An arginine projecting from a helix sits at the center of this site on a pyridoxamine 5'-phosphate oxidase N-terminal domain-containing protein from Actinomycetota. The binder is a nanobody of 118 residues. Every structure and binding outcome described here is computed, not measured.

Target sequence: MWIIVDGGQVVFNTGRDTPKGRALARDSRVVICVDDPHPPYSFVQVQGVASLTDDSPELLDIATRIARRYMGAERAEEFGRRNAVPGELVVRVRPTKVIAGFDISG

Starting nanobody: QVQLVESGGGLVQAGGSLRLSCAASRSISSFYYMGWYRQAPGKQRELVADINSGGYTNYADSVKGRFTIARDNAKNTAYLQMNSLKPEDTAVYYCNAGEGPYGEDELWGQGTQVTVSS

This is the structural model for those sequences.
């Protein structure tokens, strides 16, 4: 799952009618784990409360920023547009607890 | 191992039509998106069209109104219908797919040549 940090929140998108989207709609409490699968291993676990918005301009903005981070500037617009479609939701997670591990030799 | 195999390219007169196919070696229902890129000699590769799992489509301005992308999950195939072809459409066309929304595990076909003669 690919994410950005915006204003102290973890932000990503998901489809409204996906298992993840339905689960978040029922229960806003969420745990996000982001790890580096290459040595030296690291992880960040974010516990928090999710809010879901259906806002096309915001969705385009966050999808383009996610794409820029992972796909590079050249492809940011194409993946931003690909994700900014009806049925996709912006998920903002306000952190309540953060747990980090660095240099986790496996 | 998933493979994408393009077909349907060829030589066509300006104003004609071609239908490109992209067959996947497994169910395309697992792909978040499928799409077509093209690259003419000496030019940068450009996105032509894509379609996501929900059926929403995007088109390059240069092909909008002339090209239509569709996916057929029963046949594990994506299609690009190309109408009113112009010499400027001459390129190698590449099928592309991704299992995640941001190109996670992105796959590419080997390409099929489309040549539009004036």
């Amino acid at each position: 799952m690919w994410i950005i940090v915006d204003g102290g929140q973890v932000v990503f998108n998901t489809g409204r009618d996906t298992p993840k989207g339905r689960a978040l709609a029922r229960d806003s409490r969420v745990v996000i784990c982001v790890d580096d699968p290459h040595p030296p291993y690291s992880f960040v676990q974010v516990q928090g409360v999710a809010s879901l918005t259906d806002d096309s301009p915001e969705l385009l903005d966050i999808a383009t920023r996610i794409a820029r981070r992972y796909m590079g500037a050249e492809r940011a617009e194409e993946f931003g547009r690909r994700n900014a479609v009806p049925g996709e939701l912006v998920v903002r997670v306000r952190p309540t607890k953060v747990i980090a591990g660095f240099d986790i030799s496996g | 191992q998933v493979q994408l195999v393009e077909s349907g390219g060829g030589l066509v007169q300006a104003g004609g039509s071609l239908r490109l196919s992209c067959a996947a070696s497994r169910s395309i229902s697992s792909f978040y998106y499928m799409g077509w890129y093209r690259q003419a000699p000496g030019k940068q590769r450009e996105l032509v069209a894509d379609i996501n799992s929900g059926g929403y489509t995007n088109y390059a301005d240069s092909v909008k109104g002339r090209f239509t992308i569709a996916r057929d999950n029963a046949k594990n195939t994506a299609y690009l219908q190309m109408n009113s072809l112009k010499p400027e459409d001459t390129a190698v066309y590449y099928c592309n797919a991704g299992e995640g929304p941001y190109g996670e595990d992105e796959l590419w076909g080997q390409g099929t040549q489309v040549t539009v003669s004036s």

Numbering runs sequentially along each chain, without an antibody scheme. All changes are to the binder, and each candidate is built from and compared with the incumbent, the best design so far.

What does Tyr33Phe/Asn96Gly do to the starting design?

Prediction: The pair is computed to be unfavorable. Tyr33 in CDR1 rests against target Phe79 and Arg82, while Asn96 in CDR3 only grazes that arginine. The candidate loses a hydroxyl and an amide and cannot be placed reliably on the target, leaving the cause open.

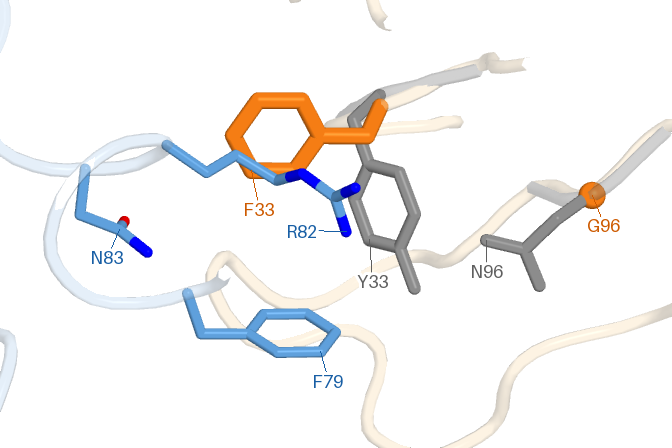
Tyr33Phe/Asn96Gly is overlaid on the earlier pose, with old side chains gray, new ones orange, and target Phe79, Arg82 and Asn83 blue. Throughout, dashed lines are the polar contacts of just the one model drawn; the discussion ignores those that don't recur across predictions.

How does Asp50Asn/Tyr56Asn/Tyr102Leu fare?

Prediction: It is computed to be strongly unfavorable. In CDR2, Asp50 forms a salt bridge with target Arg82, and Tyr56 covers target Val85 and Pro86. Tyr102 in CDR3 nestles among target Trp2, Asn13, Ala63, Ile66, Ala67 and Asn83. No dependable pose emerges, plausibly because a charge and two rings disappear together.

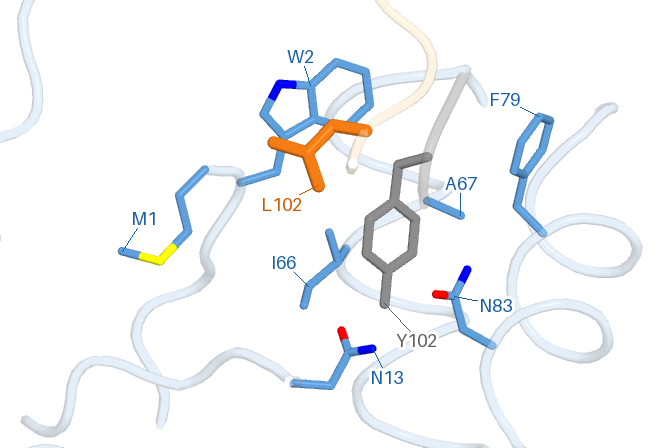
Tyr102Leu is overlaid on the earlier pose near target Trp2, Asn13 and Ile66.

What about Asp50Glu/Tyr102Phe?

Prediction: These changes are computed to be very unfavorable. Glutamate keeps the charge that pairs with target Arg82 but reaches farther, and phenylalanine lacks the hydroxyl for hydrogen bonding to target Asn13. Precise geometry may matter, although the new contacts are uncertain.

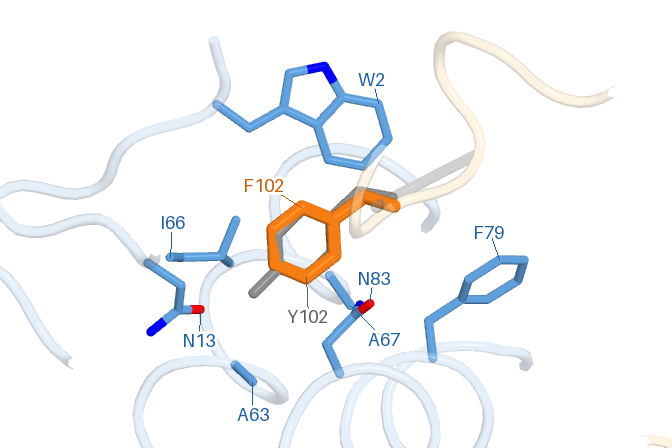
Tyr102Phe appears among target Trp2, Asn13, Ala63 and Ile66.

What follows from Tyr32Gln/Ser53Arg/Asn58His?

Prediction: This set is computed to be strongly favorable, and the candidate becomes the incumbent. Position 32 in CDR1 trades a hydrogen bond with target Glu88 for one with target Asn83. In CDR2, Arg53 lies against target Val85 and forms a salt bridge with that glutamate, where serine had no lasting contact. His58 settles against target Arg81, which asparagine only brushed.

The pose shifts. Binder Asp50 gains a salt bridge to target Arg81, and binder Asn52 bonds to that residue's backbone and leans on target Arg82. Some contacts go, including the packing of binder Tyr56 on target Val85. Better charge pairing may explain the gain, but no change can be credited alone.

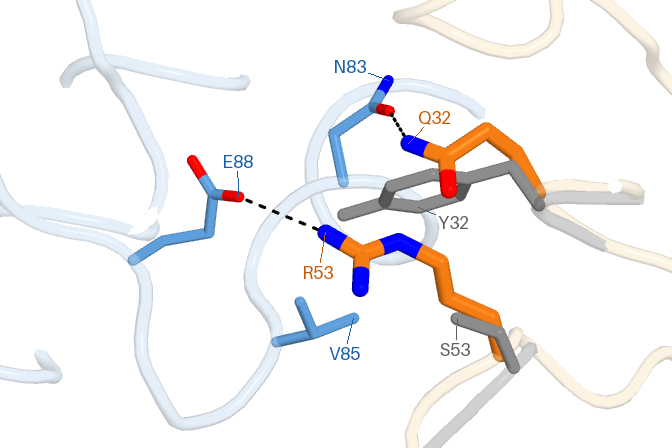
Tyr32Gln/Ser53Arg is shown by target Asn83, Val85 and Glu88, with the old binder overlaid on the new pose.

How does Tyr33Val/Gly54Arg compare?

Prediction: It is computed to be highly unfavorable. Tyr33 packs against target Phe79 and Arg82 and hydrogen bonds to the latter, which valine scarcely reaches. Gly54 in CDR2 just grazes target Val85, whereas arginine forms salt bridges with target Asp17 and Glu88 and bonds to the target backbone at Pro86 and Gly87. These contacts belong to a different pose, so they may come at the expense of the original fit.

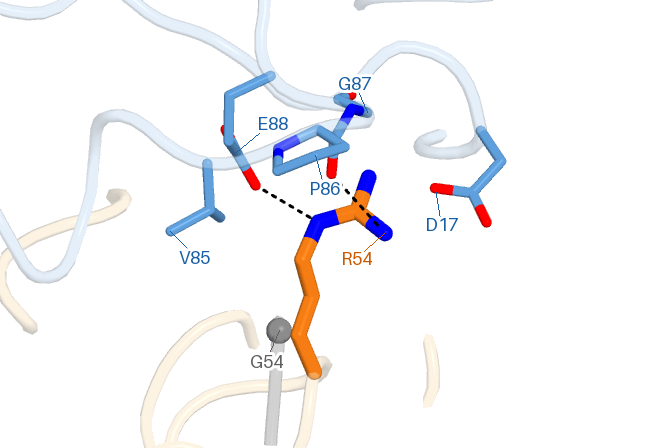
Gly54Arg is shown by target Asp17, Pro86, Gly87 and Glu88, with the old binder overlaid on the new pose.

What happens with Phe31Leu/Tyr33Val?

Prediction: The result is computed to be unfavorable. Neither residue at position 31 in CDR1 holds a target contact. Val33 still packs against target Arg82 but gives up the hydrogen bond and the contact with target Phe79. Binder Asn96 and Glu106 pick up that arginine, while binder Gln32 loses its bond to target Asn83. This mixed exchange points to no clear cause.

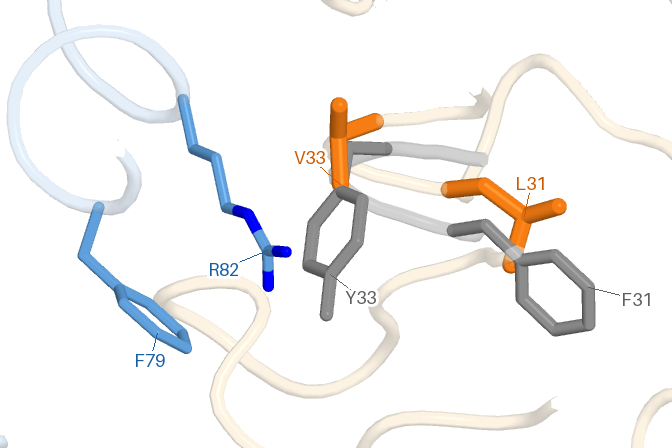
Phe31Leu/Tyr33Val is drawn with target Phe79 and Arg82.

And the combination Phe31Leu/Tyr33Val/Gly54Arg?

Prediction: Together they are computed to be strongly unfavorable. The ring against target Phe79 is gone, and no reliable placement is found. Only Gly54Arg separates this candidate from the previous one, suggesting that arginine fits poorly where glycine approaches target Val85.

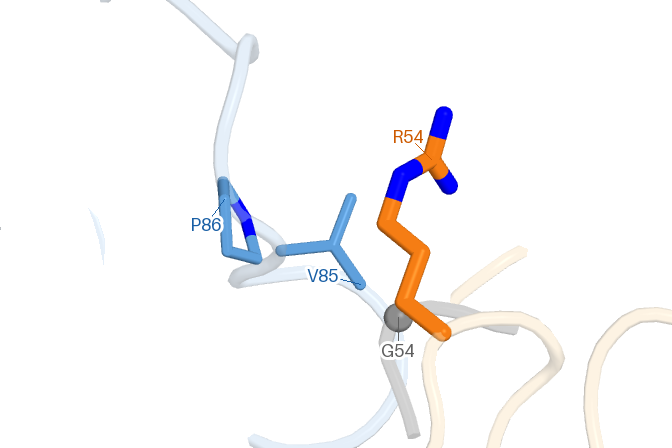
Gly54Arg is overlaid on the earlier pose beside target Val85 and Pro86.

Where does Tyr33Val/Gly54Arg/Glu99Arg lead?

Prediction: This candidate is computed to be very unfavorable. Arg54 bonds to the backbone of target Pro86, Val33 hardly meets target Arg82, and position 99 in CDR3 has no steady partner before or after. As the pose shifts, binder Tyr102 gains contacts, but binder Gln32, Tyr37 and Asn52 lose hydrogen bonds. Accommodating Arg54 may pull the binder out of register.

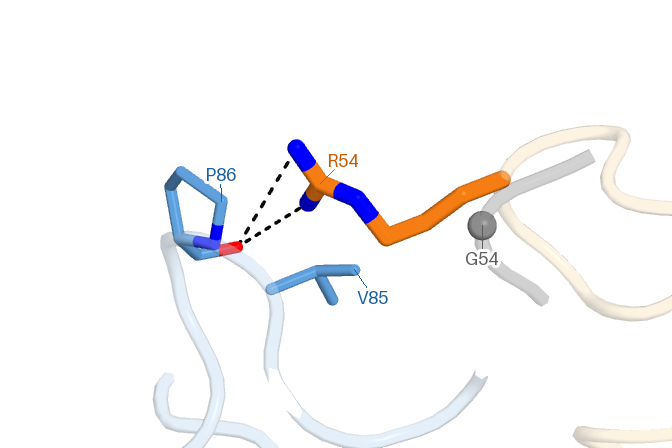
Gly54Arg is shown by target Val85 and Pro86, with the old binder overlaid on the new pose.

What is the effect of Tyr33Thr/Gly54Pro/Gly103Asn?

Prediction: The effect is computed to be sharply unfavorable. Threonine removes the ring against target Phe79 and Arg82, and larger residues replace glycines that skim the target, Gly103 in CDR3 lying by target Phe79 and Asn83. The loops may need that room or flexibility, but the pose is too uncertain to tell.

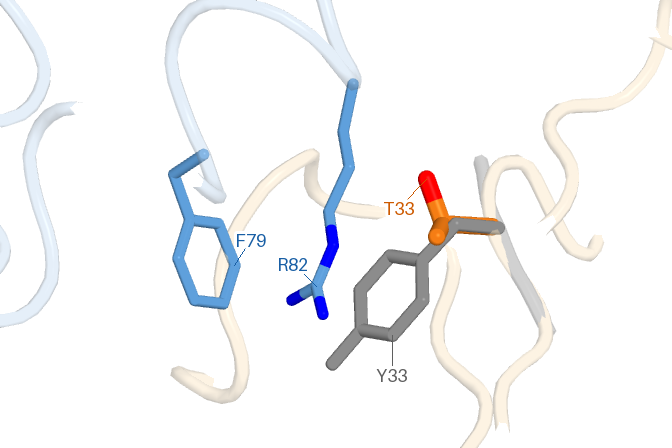
Tyr33Thr is overlaid on the earlier pose beside target Phe79 and Arg82.

How does the design respond to Gly54Ser/Tyr102Gln?

Prediction: The pair is computed to be highly unfavorable. The incumbent's Tyr102 lies against target Met1 and Trp2 and bonds to the latter's backbone. Glutamine can hydrogen bond but offers no aromatic face, which may be why no convincing complex forms. The serine near target Val85 could also contribute.

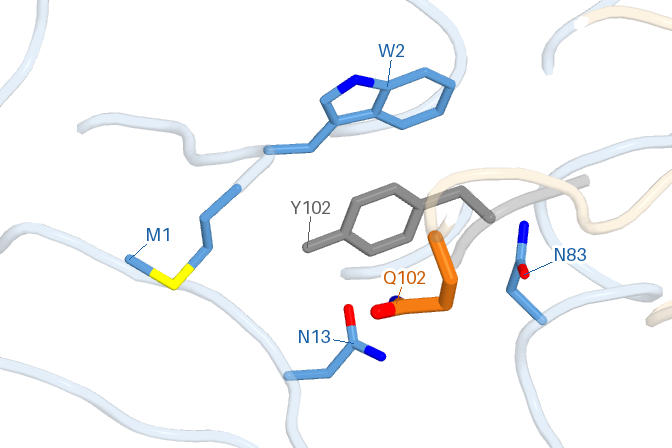
Tyr102Gln is overlaid on the earlier pose near target Met1, Trp2 and Asn83.

What comes of Asp50Trp/Tyr56Ile?

Prediction: By a wide margin, it is computed to be unfavorable. Asp50 pairs with target Arg81 and Arg82, and Tyr56 rests on target Pro86. Bulky, neutral tryptophan cannot supply those salt bridges, and isoleucine lacks the flat ring that often suits proline. The candidate's own contacts are unresolved.

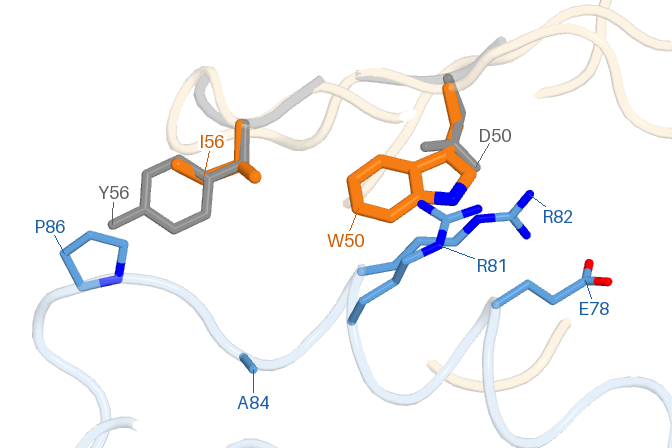
Asp50Trp/Tyr56Ile is overlaid on the earlier pose near target Arg81, Arg82 and Pro86.

How about Arg53Tyr/His58Asn/Tyr102Trp?

Prediction: This trio is computed to be strongly unfavorable. It removes the charge paired with target Glu88, restores asparagine beside target Arg81, and enlarges the ring next to target Trp2. Without a trustworthy pose, lost attraction cannot be distinguished from crowding.

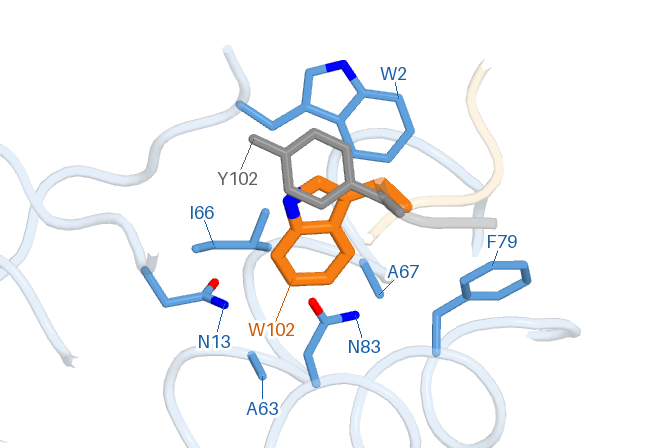
Tyr102Trp appears among target Trp2, Ala63, Ile66 and Phe79.

What does Gly54Tyr/Tyr102Leu/Gly103Lys bring?

Prediction: The outcome is computed to be very unfavorable. Large side chains replace glycines close to target Val85 and Phe79, while leucine takes away the aromatic partner of target Trp2. Crowding and poorer packing are both plausible, though the binder finds no settled position.

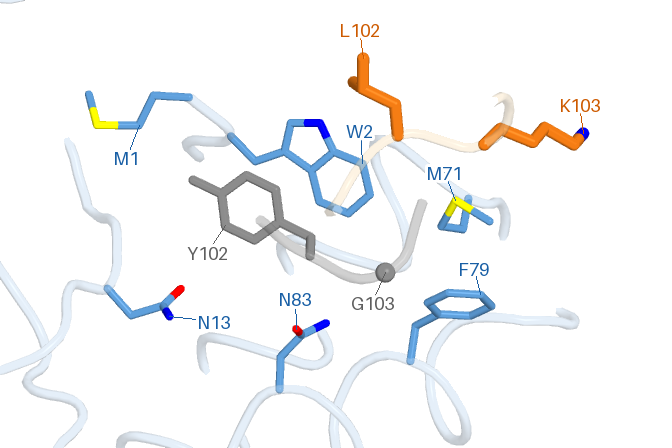
Tyr102Leu/Gly103Lys is overlaid on the earlier pose near target Trp2, Met71 and Phe79.

What if the changes are Arg53Tyr/Tyr56Arg?

Prediction: They are computed to be highly unfavorable. Tyr53 stays against target Val85, but a hydrogen bond replaces the salt bridge to target Glu88. Arg56 gives up the packing on target Pro86 and merely brushes target Ala84. Binder Tyr102 gains contacts with target Asn13, Ile66 and Ala67, apparently too little to offset the CDR2 losses.

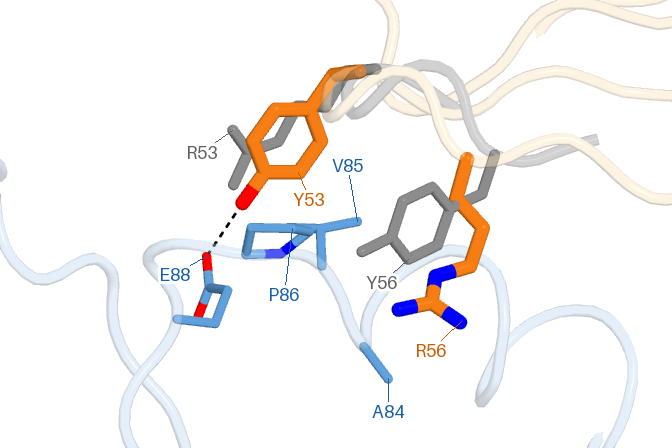
Arg53Tyr/Tyr56Arg is drawn with target Ala84, Val85, Pro86 and Glu88.

How does Arg53Lys/His58Glu/Glu104Met turn out?

Prediction: The set is computed to be sharply unfavorable. The incumbent's Arg53 meets target Glu88, its His58 target Arg81, and its Glu104, in CDR3, target Trp2. Each replacement looks chemically compatible with that partner, yet no reliable pose results. The contacts do not explain this one.

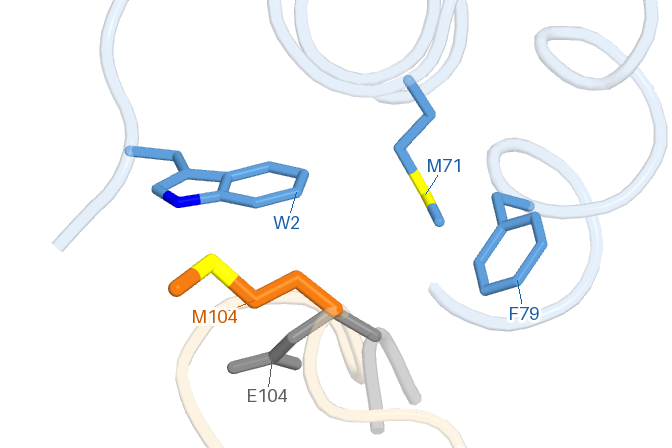
Glu104Met is shown with target Trp2, Met71 and Phe79.

What results from Tyr33Asp/Pro101Gln?

Prediction: This pairing is computed to be strongly unfavorable. Aspartate puts a charge where tyrosine meets target Phe79 and Arg82, perhaps a costly place to bury one. Pro101 only lightly touches target Asn83 but may stiffen CDR3. The modelled complex is too uncertain to test either idea.

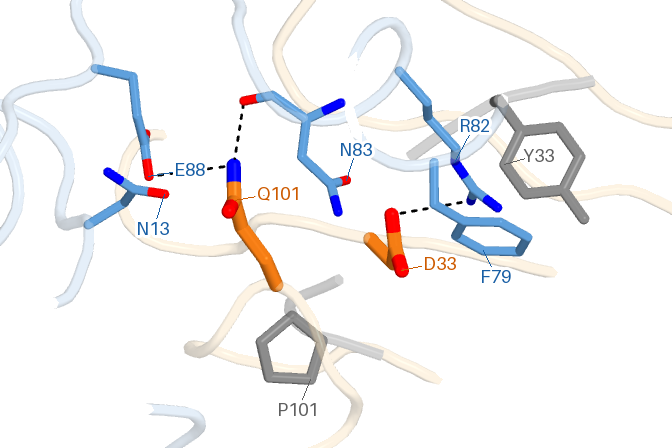
Tyr33Asp/Pro101Gln appears with target Phe79, Arg82 and Asn83.

Where does Asp50Gln/Glu104Trp stand?

Prediction: Against the incumbent, it is computed to be very unfavorable. Glutamine cancels the charge facing target Arg81 and Arg82, and tryptophan adds bulk beside target Trp2. Losing acids may suit this arginine-rich surface poorly, although no firm pose is obtained.

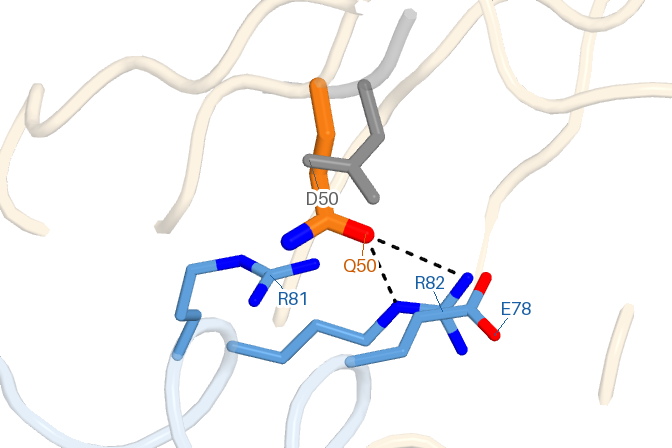
Asp50Gln is drawn with target Glu78, Arg81 and Arg82.

What happens with Tyr33Val/Glu99Arg?

Prediction: The pair is computed to be favorable and is carried into a new incumbent. Val33 keeps the packing on target Arg82, without tyrosine's hydrogen bond or its contact with target Phe79. Binder Gln32 moves from target Asn83 to lie against that arginine and bond to its backbone, while binder Asp50 and Asn52 release it. Framework Leu47 now meets target Glu78.

Arg99, like the glutamate before it, has no steady target contact, so any contribution is presumably indirect. The same pair with Gly54Arg added does far worse, which strengthens the case against that change.

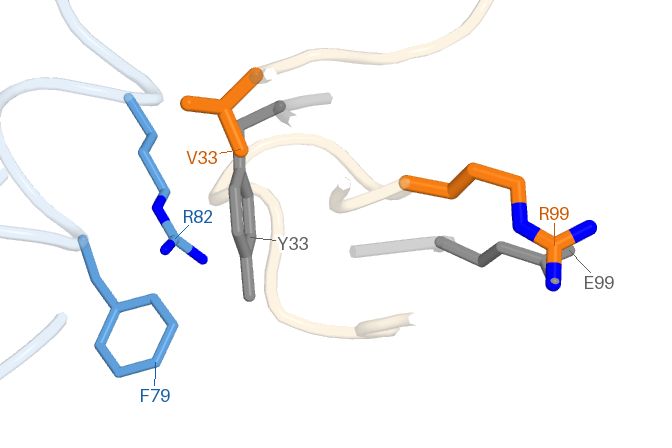
Tyr33Val/Glu99Arg is shown with target Phe79 and Arg82.

How does Asp50Glu/Tyr102Leu/Glu104Gln fare?

Prediction: It is computed to be strongly unfavorable. Asp50 now only grazes target Arg81, but Tyr102 sits among target Trp2, Ala63, Ile66, Phe79 and Asn83, and Glu104 lies against target Trp2 and Met71. Leucine may fill the tyrosine's pocket poorly, though the changes are not separated and the pose is uncertain.

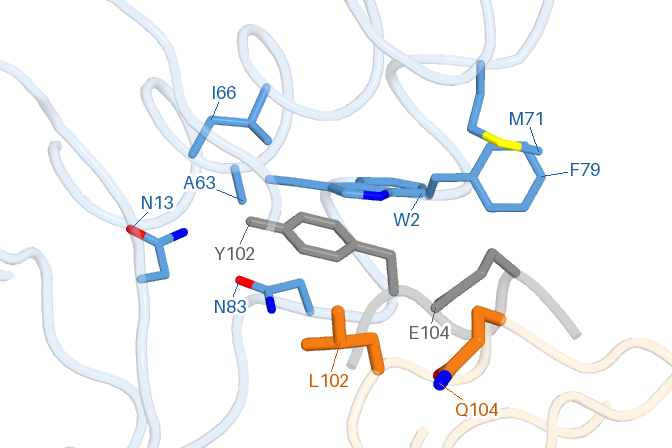
Tyr102Leu/Glu104Gln is overlaid on the earlier pose near target Trp2, Ile66, Met71 and Phe79.

The best design overall carries Tyr32Gln/Tyr33Val/Ser53Arg/Asn58His/Glu99Arg. It is computed to be far more favorable than the start, with a confidently predicted interface.

Final nanobody: QVQLVESGGGLVQAGGSLRLSCAASRSISSFQVMGWYRQAPGKQRELVADINRGGYTHYADSVKGRFTIARDNAKNTAYLQMNSLKPEDTAVYYCNAGRGPYGEDELWGQGTQVTVSS

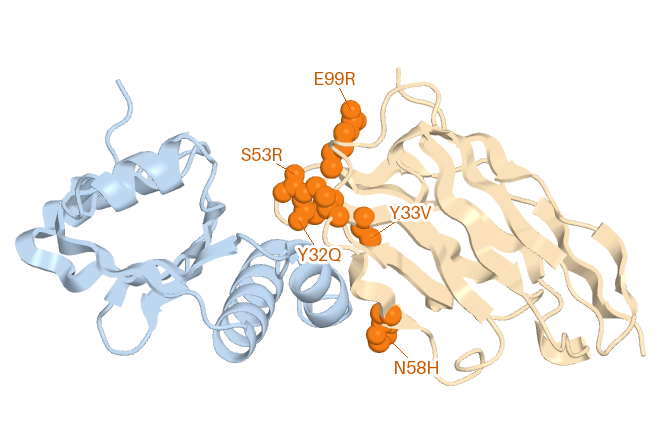
The final complex shows the target in pale blue and the binder in pale orange, with side chains that differ from the start as orange spheres.

What does this target want from a binder?

The predictions favor surrounding target Arg82 with polar partners and compact packing. Binder Tyr37, Asn96 and the Gly103 backbone hydrogen bond to it, binder Gln32 bonds to its backbone, and binder Val33 lies against it. The acidic binder Glu106 pairs with both this arginine and target Arg75, while framework Tyr37 and Leu47 hold target Glu78. Several of these roles rest on modelled contacts alone.

On one flank, the predictions favor binder Tyr102 in the largely hydrophobic pocket by target Trp2, Ile66 and Phe79, with binder Glu104 alongside. On the other, they favor an aromatic binder residue 56 on target Pro86, and binder Asn52 and His58 at target Arg81. Binder Arg53 and Arg99 arrive in favorable combinations, but neither has a steady contact in the final complex.

The clearest change to avoid is Gly54Arg, and no candidate that replaces this glycine is favored. The predictions also disfavor every candidate replacing binder Asp50, Tyr56, Tyr102, Gly103 or Glu104, though always alongside other changes. They therefore support keeping the acids, these two rings and the loop glycines that lie close to the target.